Reshaping a nanobody against the heme-degrading monooxygenase HmoA

Our target is the heme-degrading monooxygenase HmoA from Trichococcus, possibly a single domain of it: MFIQARKLSIARGFSEAAVNKFKTSTLLPQQPGFDSIETYLRSVNKESEEVLVLIKWDTKKDWQNWEKSDVHKAGHRIKKERPEYILGMEMSYYESF

Our starting nanobody, numbered sequentially along the chain, is: EVQLVESGGGLVQPGGSLRLSCAASGRTFVIRVVGWFRQAPGQEREFVALIEIRSGSTDYSDSAKGRFTISRDNAKNTVYLQMNSLKPEDTGVYFCAAATFDREPRVYWGQGTQVTVSS

In silico complex, binder last:
Amino acid sequence: MFIQARKLSIARGFSEAAVNKFKTSTLLPQQPGFDSIETYLRSVNKESEEVLVLIKWDTKKDWQNWEKSDVHKAGHRIKKERPEYILGMEMSYYESF
Amino acid sequence: EVQLVESGGGLVQPGGSLRLSCAASGRTFVIRVVGWFRQAPGQEREFVALIEIRSGSTDYSDSAKGRFTISRDNAKNTVYLQMNSLKPEDTGVYFCAAATFDREPRVYWGQGTQVTVSS
């Protein structure tokens, strides 16, 4: 199991909109070795909240193949600006041991 | 500081329409995003629609898509929610919220406007 974790800092109240963007993707579930996508909410303070997005892969190689794929790279070339209700983003990676 | 005042709520028949207004005052130039939210009695507040002020980009909840339209008039510092094909399930208090960014992020909320959809 290989996990890409995205930790999003979100303007308070706007997390549902942020999560909707991840949950409606049709490209990711079609990728070899994709396992699941899960989202979790944490209150931080009166101005912000945090969303943890976990994208789970069968193996690290499956994730690497996705990262290097023409489909993934094409998505980056039509890059949009980050929504302004997303205040920050941090990426972490985990492997089962 | 930012103040938000909602208006345009009321009683309407199923299938009817309403236009809600969210008028902003104060330091309105720091507003980046305006969202509409609603809360029915005994339920948690839920997202309805948002608009990003600079780009004009919009997003909608599944329940709002195809029936509601969010728009802006930057000259009047006002954001609108046009609600069409209203259903009893749309009944609730509608709030607008503004996410602002000056040196740090802040979120301001209006007091709400009642929308009632019934025969």

Every structure and every verdict on binding that follows comes from computation, and none has been measured.

We begin with R32Y/R54Q, a pair of swaps predicted to weaken binding severely. In the parent sequence, Arg32 of CDR1 lies against the target's Glu84 and forms a salt bridge with it, while Arg54 of CDR2 only grazes that glutamate. The variant cannot be placed reliably on the target. Removing positive charge beside an acidic residue is a plausible cause, but we cannot divide the blame between the swaps.

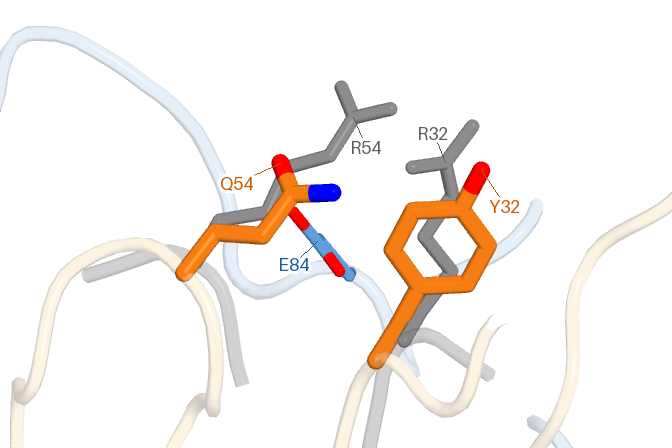
R32Y/R54Q beside the target's Glu84, with old side chains in gray, new ones in orange and target residues in blue. Here and below, any dashes link polar atoms that lie close in one sampled model; the description keeps to bonds found in a majority of the models.

Next comes R106H in CDR3, which is expected to leave affinity about where it is. The nanobody's Arg106 rests against the target's Glu47. Histidine keeps that contact and adds a hydrogen bond, so a shorter polar side chain seems an adequate substitute, though it brings no clear advantage. We keep the arginine.

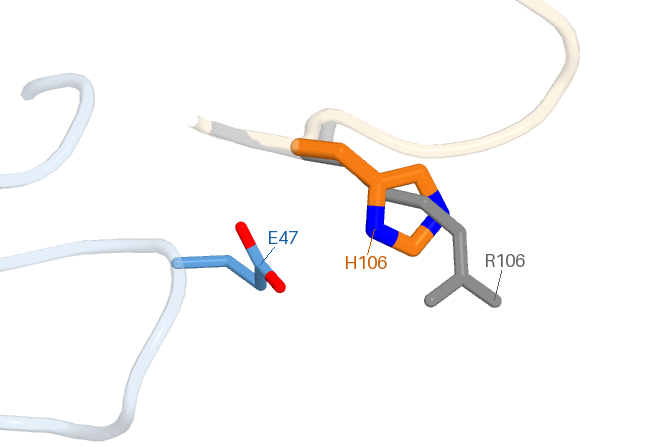
R106H next to the target's Glu47.

The variant R32A/R54A is predicted to destabilize the complex profoundly. Alanine can offer the target's Glu84 neither the salt bridge of Arg32 nor the glancing contact of Arg54, and no dependable binding mode emerges. Since small replacements fare as poorly as larger ones, the trouble probably lies in what the arginines take with them.

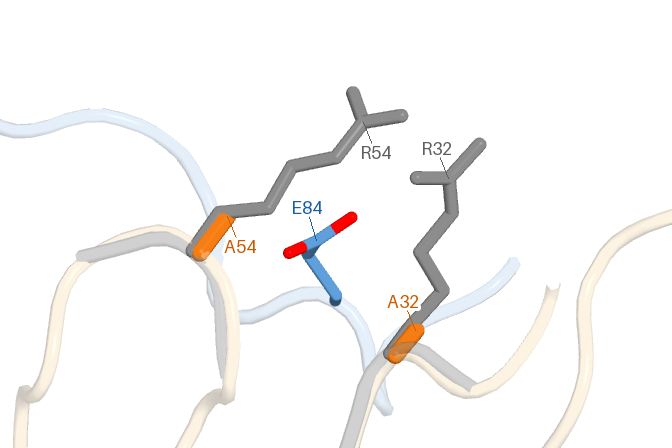
R32A/R54A near the target's Glu84, with the variant laid onto the earlier design's pose.

With A97V, at the base of CDR3, we expect a steep reduction in affinity. The nanobody's Ala97 just brushes the target's Phe14, and with valine there the model finds no convincing arrangement of the two proteins. That faint contact explains little. Perhaps the branched side chain crowds the phenylalanine or disturbs the footing of the loop.

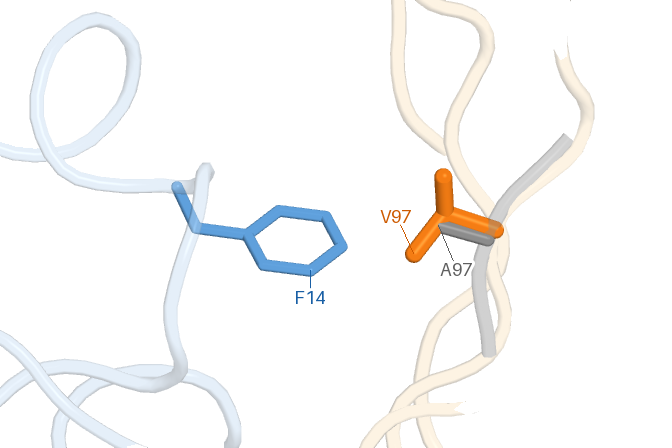
A97V beside the target's Phe14.

Moving to CDR2, E52N is predicted to weaken binding drastically. The nanobody's Glu52 leans on the target's Pro83 and hydrogen-bonds to the backbone of Glu84, despite lying close to that residue's negative charge. Asparagine removes the repulsion, yet the docking becomes uncertain. I infer that the reach and backbone hydrogen bond of glutamate are worth more than the like charges cost.

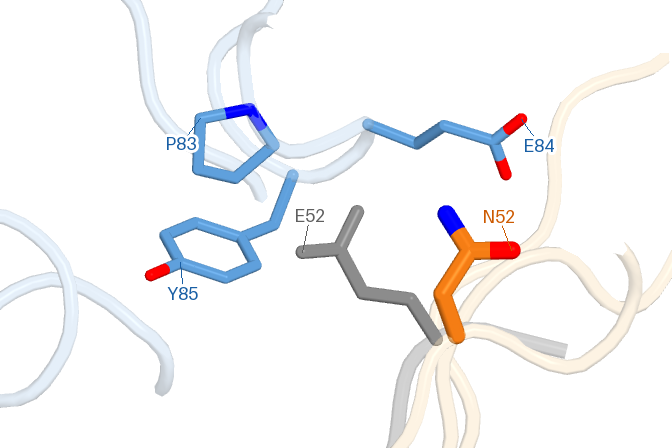
E52N with the target's Pro83, Glu84 and Tyr85.

Back in CDR3, A99V is predicted to stabilize the complex. The nanobody's Ala99 only skims the target's Ala11 and Phe14, whereas valine settles against both. Its extra methyl groups appear to fill spare room on a nonpolar surface. Notice that this is the same chemical change we saw at position 97, near the same phenylalanine, so the available space probably decides the result. We carry Val99 forward in a new parent sequence.

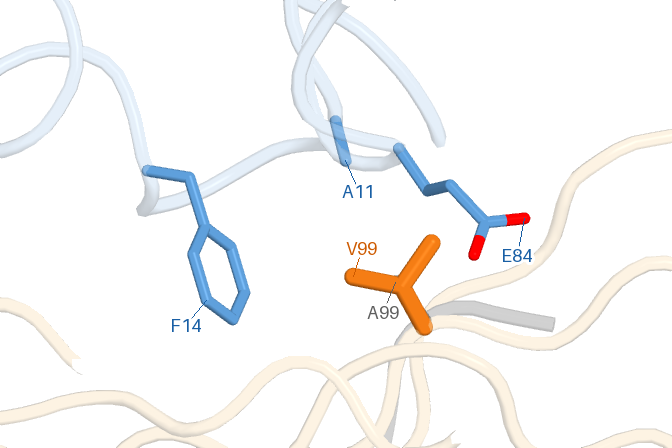
A99V with the target's Ala11, Phe14 and Glu84.

On that background, V107L makes no appreciable difference to predicted binding. Like the valine it replaces in CDR3, leucine touches the target's Arg12 and keeps a backbone hydrogen bond to Glu47, but it gives up the contact with Ala11. Elsewhere, the nanobody's Phe47 and Tyr60 lose backbone hydrogen bonds to the target's Glu16 and Asn20, respectively, and its Ala97 slips away from Phe14. These losses carry no evident penalty, and the parent sequence stands.

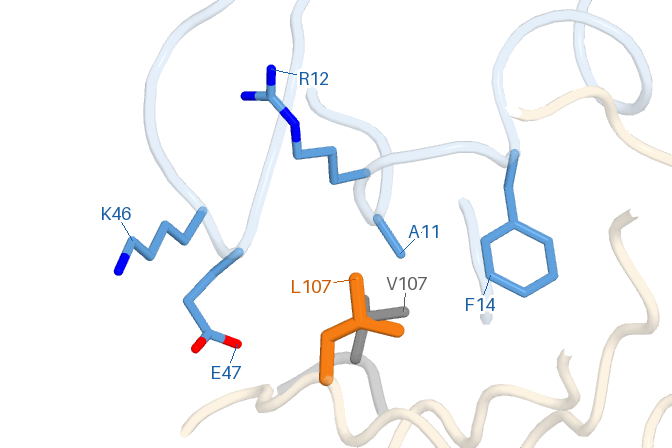
V107L among the target's Ala11, Arg12, Phe14, Lys46 and Glu47.

For P105K, also in CDR3, the expected affinity is essentially unchanged. Proline sits against the target's Leu87, while lysine instead forms a salt bridge with the target's Glu47. The nanobody's Arg106 takes over the Leu87 contact and gains a backbone hydrogen bond to Glu47, and its Val99 now reaches the target's Tyr85. The loop seems to exchange one workable arrangement for another, so we retain the proline.

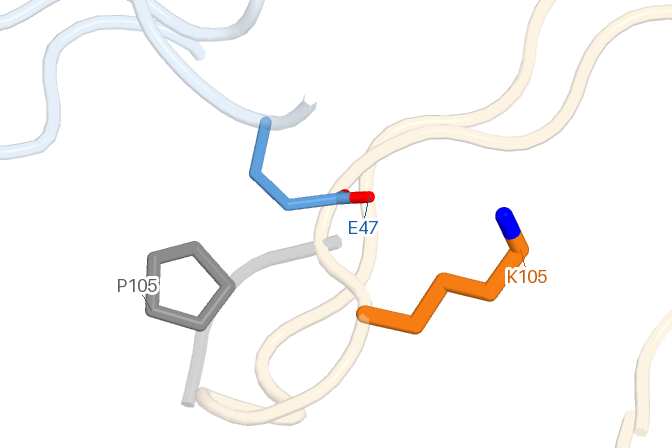
P105K near the target's Glu47, with the old binder laid onto the new pose.

The CDR2 swap S55Y is predicted neither to strengthen nor to weaken binding noticeably. Serine has no consistent partner on the target. Tyrosine is long enough to meet the target's Glu81, but the backbone hydrogen bond from the nanobody's Tyr60 to the target's Asn20 disappears. A new contact at the rim apparently adds little, and we leave it behind.

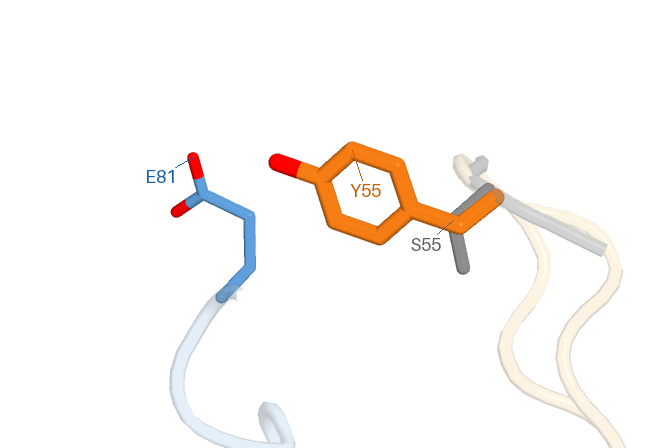
S55Y and the target's Glu81.

At the same position, S55A leaves the predicted stability of the complex much the same. Alanine, like serine, makes no lasting contact with the target, and the nanobody's Tyr60 again loses its bond to the target's Asn20. With a small polar, a small nonpolar and a large aromatic residue all performing alike, position 55 looks permissive. Serine stays.

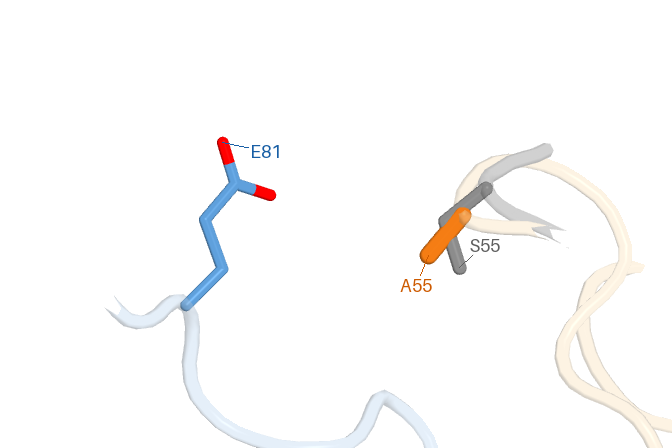
S55A in the vicinity of the target's Glu81.

Now consider L50R, which is expected to reduce affinity sharply. Leu50, in CDR2, nestles against the aromatic rings of the target's Phe14 and Tyr85. With arginine in its place, the model no longer settles on a trustworthy complex. A long, charged side chain is probably a poor fit for this snug, nonpolar spot, where it would have to shed water with little in return.

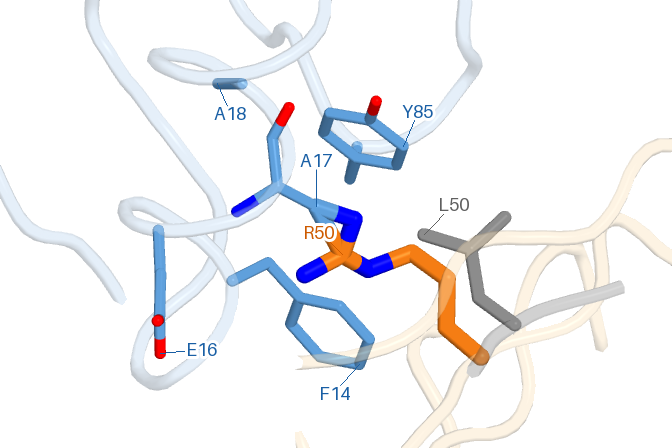
L50R with the target's Phe14, Glu16, Ala17, Ala18 and Tyr85.

The combination R32V/L50F is predicted to destabilize the complex severely. Valine cannot reproduce the salt bridge from the nanobody's Arg32 to the target's Glu84, and phenylalanine brings a rigid ring to where leucine meets the target's Phe14 and Tyr85. No reliable geometry results. Either swap could be responsible, so this does not establish that position 50 rejects an aromatic residue.

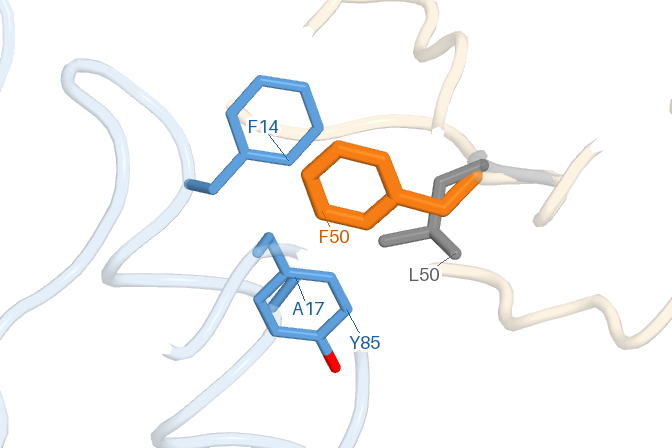
L50F near the target's Phe14, Ala17 and Tyr85, with the variant laid onto the earlier design's pose.

For R54S/R106G, the prediction is weaker binding. Serine at position 54 grazes the target's Glu84 much as arginine does. In the current parent sequence, Arg106 lies along the target's Glu47 and forms a salt bridge with it, and glycine leaves only a trace of that contact. The nanobody's Val107 comes to rest against Glu47 but loses its backbone hydrogen bond there, and its Tyr60 loses the bond to the target's Asn20. The looser grip on Glu47 is a likely explanation, although neither swap is tested alone.

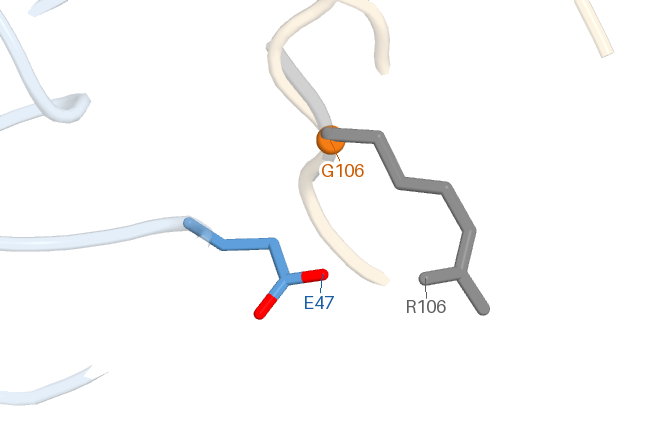
R106G beside the target's Glu47.

With D59E/P105R, we expect affinity to hold roughly steady. Asp59, in CDR2, lies just within reach of the target's Ala17, Lys21 and Tyr85. The longer glutamate forms a salt bridge with Lys21 and both touches and hydrogen-bonds to Tyr85. Arginine at position 105, meanwhile, gives up proline's contact with the target's Leu87 and only brushes Glu47. The nanobody's Val99 picks up Tyr85 and its Arg106 gains a backbone hydrogen bond to Glu47, while its Tyr60 lets go of the target's Asn20. Gains and losses may cancel, and we adopt neither swap.

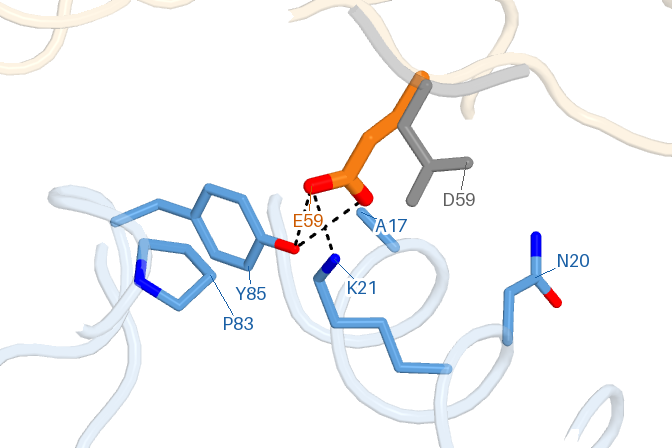
D59E with the target's Ala17, Asn20, Lys21, Pro83 and Tyr85.

Turning to the end of CDR1, G35K is predicted to weaken binding greatly. The nanobody's Gly35 makes only fleeting contact with the target's Phe14, and the lysine variant has no well-defined position on the target. Glycine may be useful precisely because it lacks a side chain, leaving a hollow that the phenylalanine can occupy.

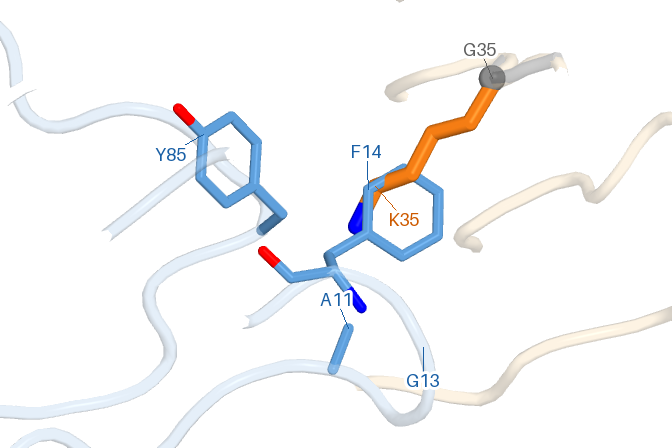
G35K near the target's Ala11, Gly13, Phe14 and Tyr85, with the variant laid onto the earlier design's pose.

The variant G35Q/R54N is expected to reduce affinity substantially. The original residues only lightly touch the target, Gly35 at Phe14 and Arg54 at Glu84, yet after the swaps the model cannot dock the nanobody with any assurance. Glutamine is uncharged, so the result fits the idea that bulk at position 35 is the problem, though the swap at 54 may contribute.

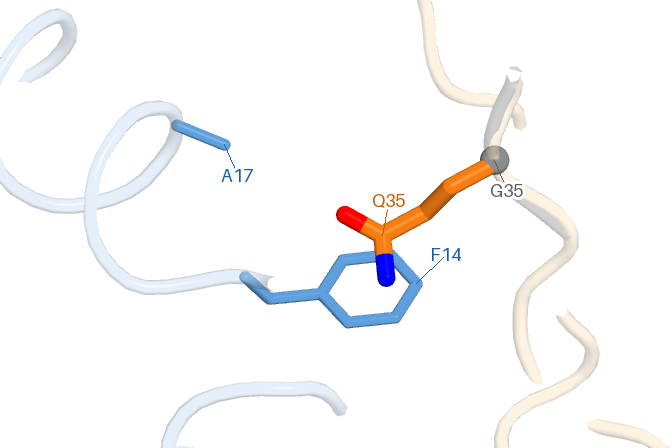
G35Q near the target's Phe14 and Ala17, with the variant laid onto the earlier design's pose.

Pairing E52L/V107W is predicted to destabilize the complex dramatically. Leucine's side chain cannot make the hydrogen bond that Glu52 forms with the backbone of the target's Glu84. Tryptophan is also far bulkier than the valine that sits by the target's Ala11 and Arg12 and bonds through its backbone to Glu47. No credible complex appears. Given the asparagine result, losing Glu52 could suffice, which leaves the effect of tryptophan unresolved.

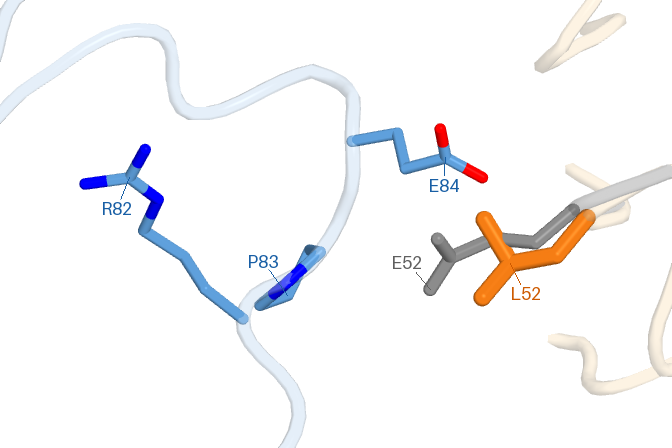
E52L near the target's Arg82, Pro83 and Glu84, with the variant laid onto the earlier design's pose.

Now take D59Y/V107L, which is expected to enhance affinity. Where aspartate makes only marginal contacts, Tyr59 lies across the target's helical residues Glu16, Ala17 and Asn20 and hydrogen-bonds to Glu16. Leu107 trades valine's contact with the target's Ala11 for one with Glu47, keeping the Arg12 contact and the backbone hydrogen bond. The nanobody's framework residue Phe47 leaves the target's Glu16 and Ala17, losing its backbone hydrogen bond, and meets Phe14 instead, while its Glu52 gains contact with the target's Tyr85. Because V107L alone is neutral on this parent sequence, tyrosine probably drives the gain, though the swaps may cooperate. We keep both.

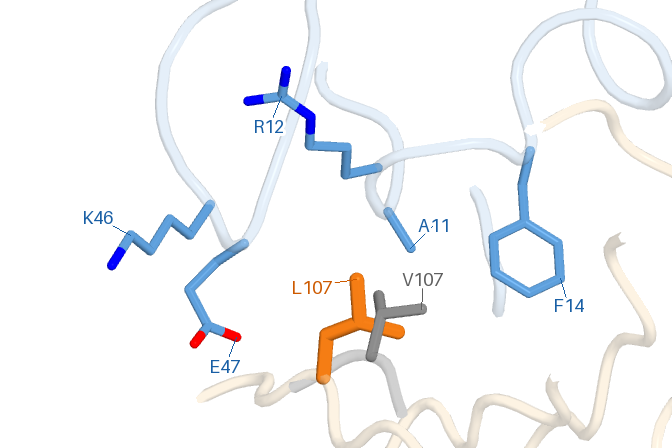
V107L with the target's Ala11, Arg12, Phe14, Lys46 and Glu47.

That brings us to the best design overall, D59Y/A99V/V107L. It is predicted to bind far more strongly than the starting nanobody, with moderate confidence in the modelled interface.

Its sequence is: EVQLVESGGGLVQPGGSLRLSCAASGRTFVIRVVGWFRQAPGQEREFVALIEIRSGSTYYSDSAKGRFTISRDNAKNTVYLQMNSLKPEDTGVYFCAAVTFDREPRLYWGQGTQVTVSS

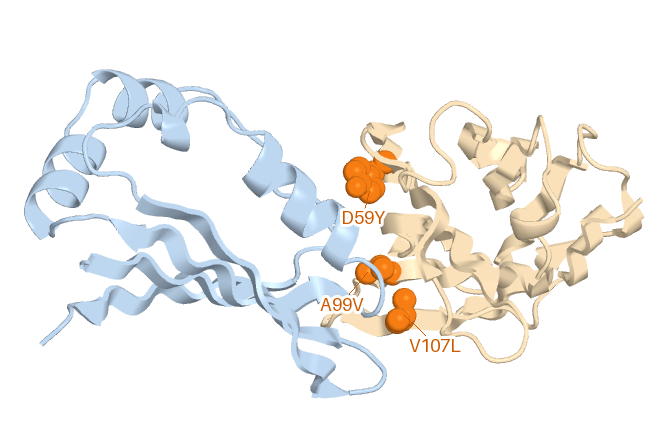
The whole final complex, with the target in pale blue, the nanobody in pale orange and the side chains that differ from the start as orange spheres.

So what does HmoA want from a binder? The predictions favor a closely fitted nonpolar surface around the target's Phe14, supplied by the nanobody's Val33, Phe37, Phe47, Leu50 and Val99, with Val33 and Leu50 also meeting the target's Tyr85. They favor valine over alanine at 99, but glycine at 35 and alanine at 97, where added bulk appears harmful. Arginine at 50 is best avoided.

Around that core, the predictions favor glutamate at 52 for its hydrogen bond to the backbone of the target's Glu84, and they suggest keeping Arg32 for its salt bridge, although it is only ever changed alongside another residue. Tyrosine at 59 suits the target's helix, at least with leucine at 107. Facing the target's Glu47, they accept arginine or histidine at 106 and valine or leucine at 107, with the backbone hydrogen bond intact. Positions 55 and 105 look tolerant, but the new contacts made there bring no predicted gain.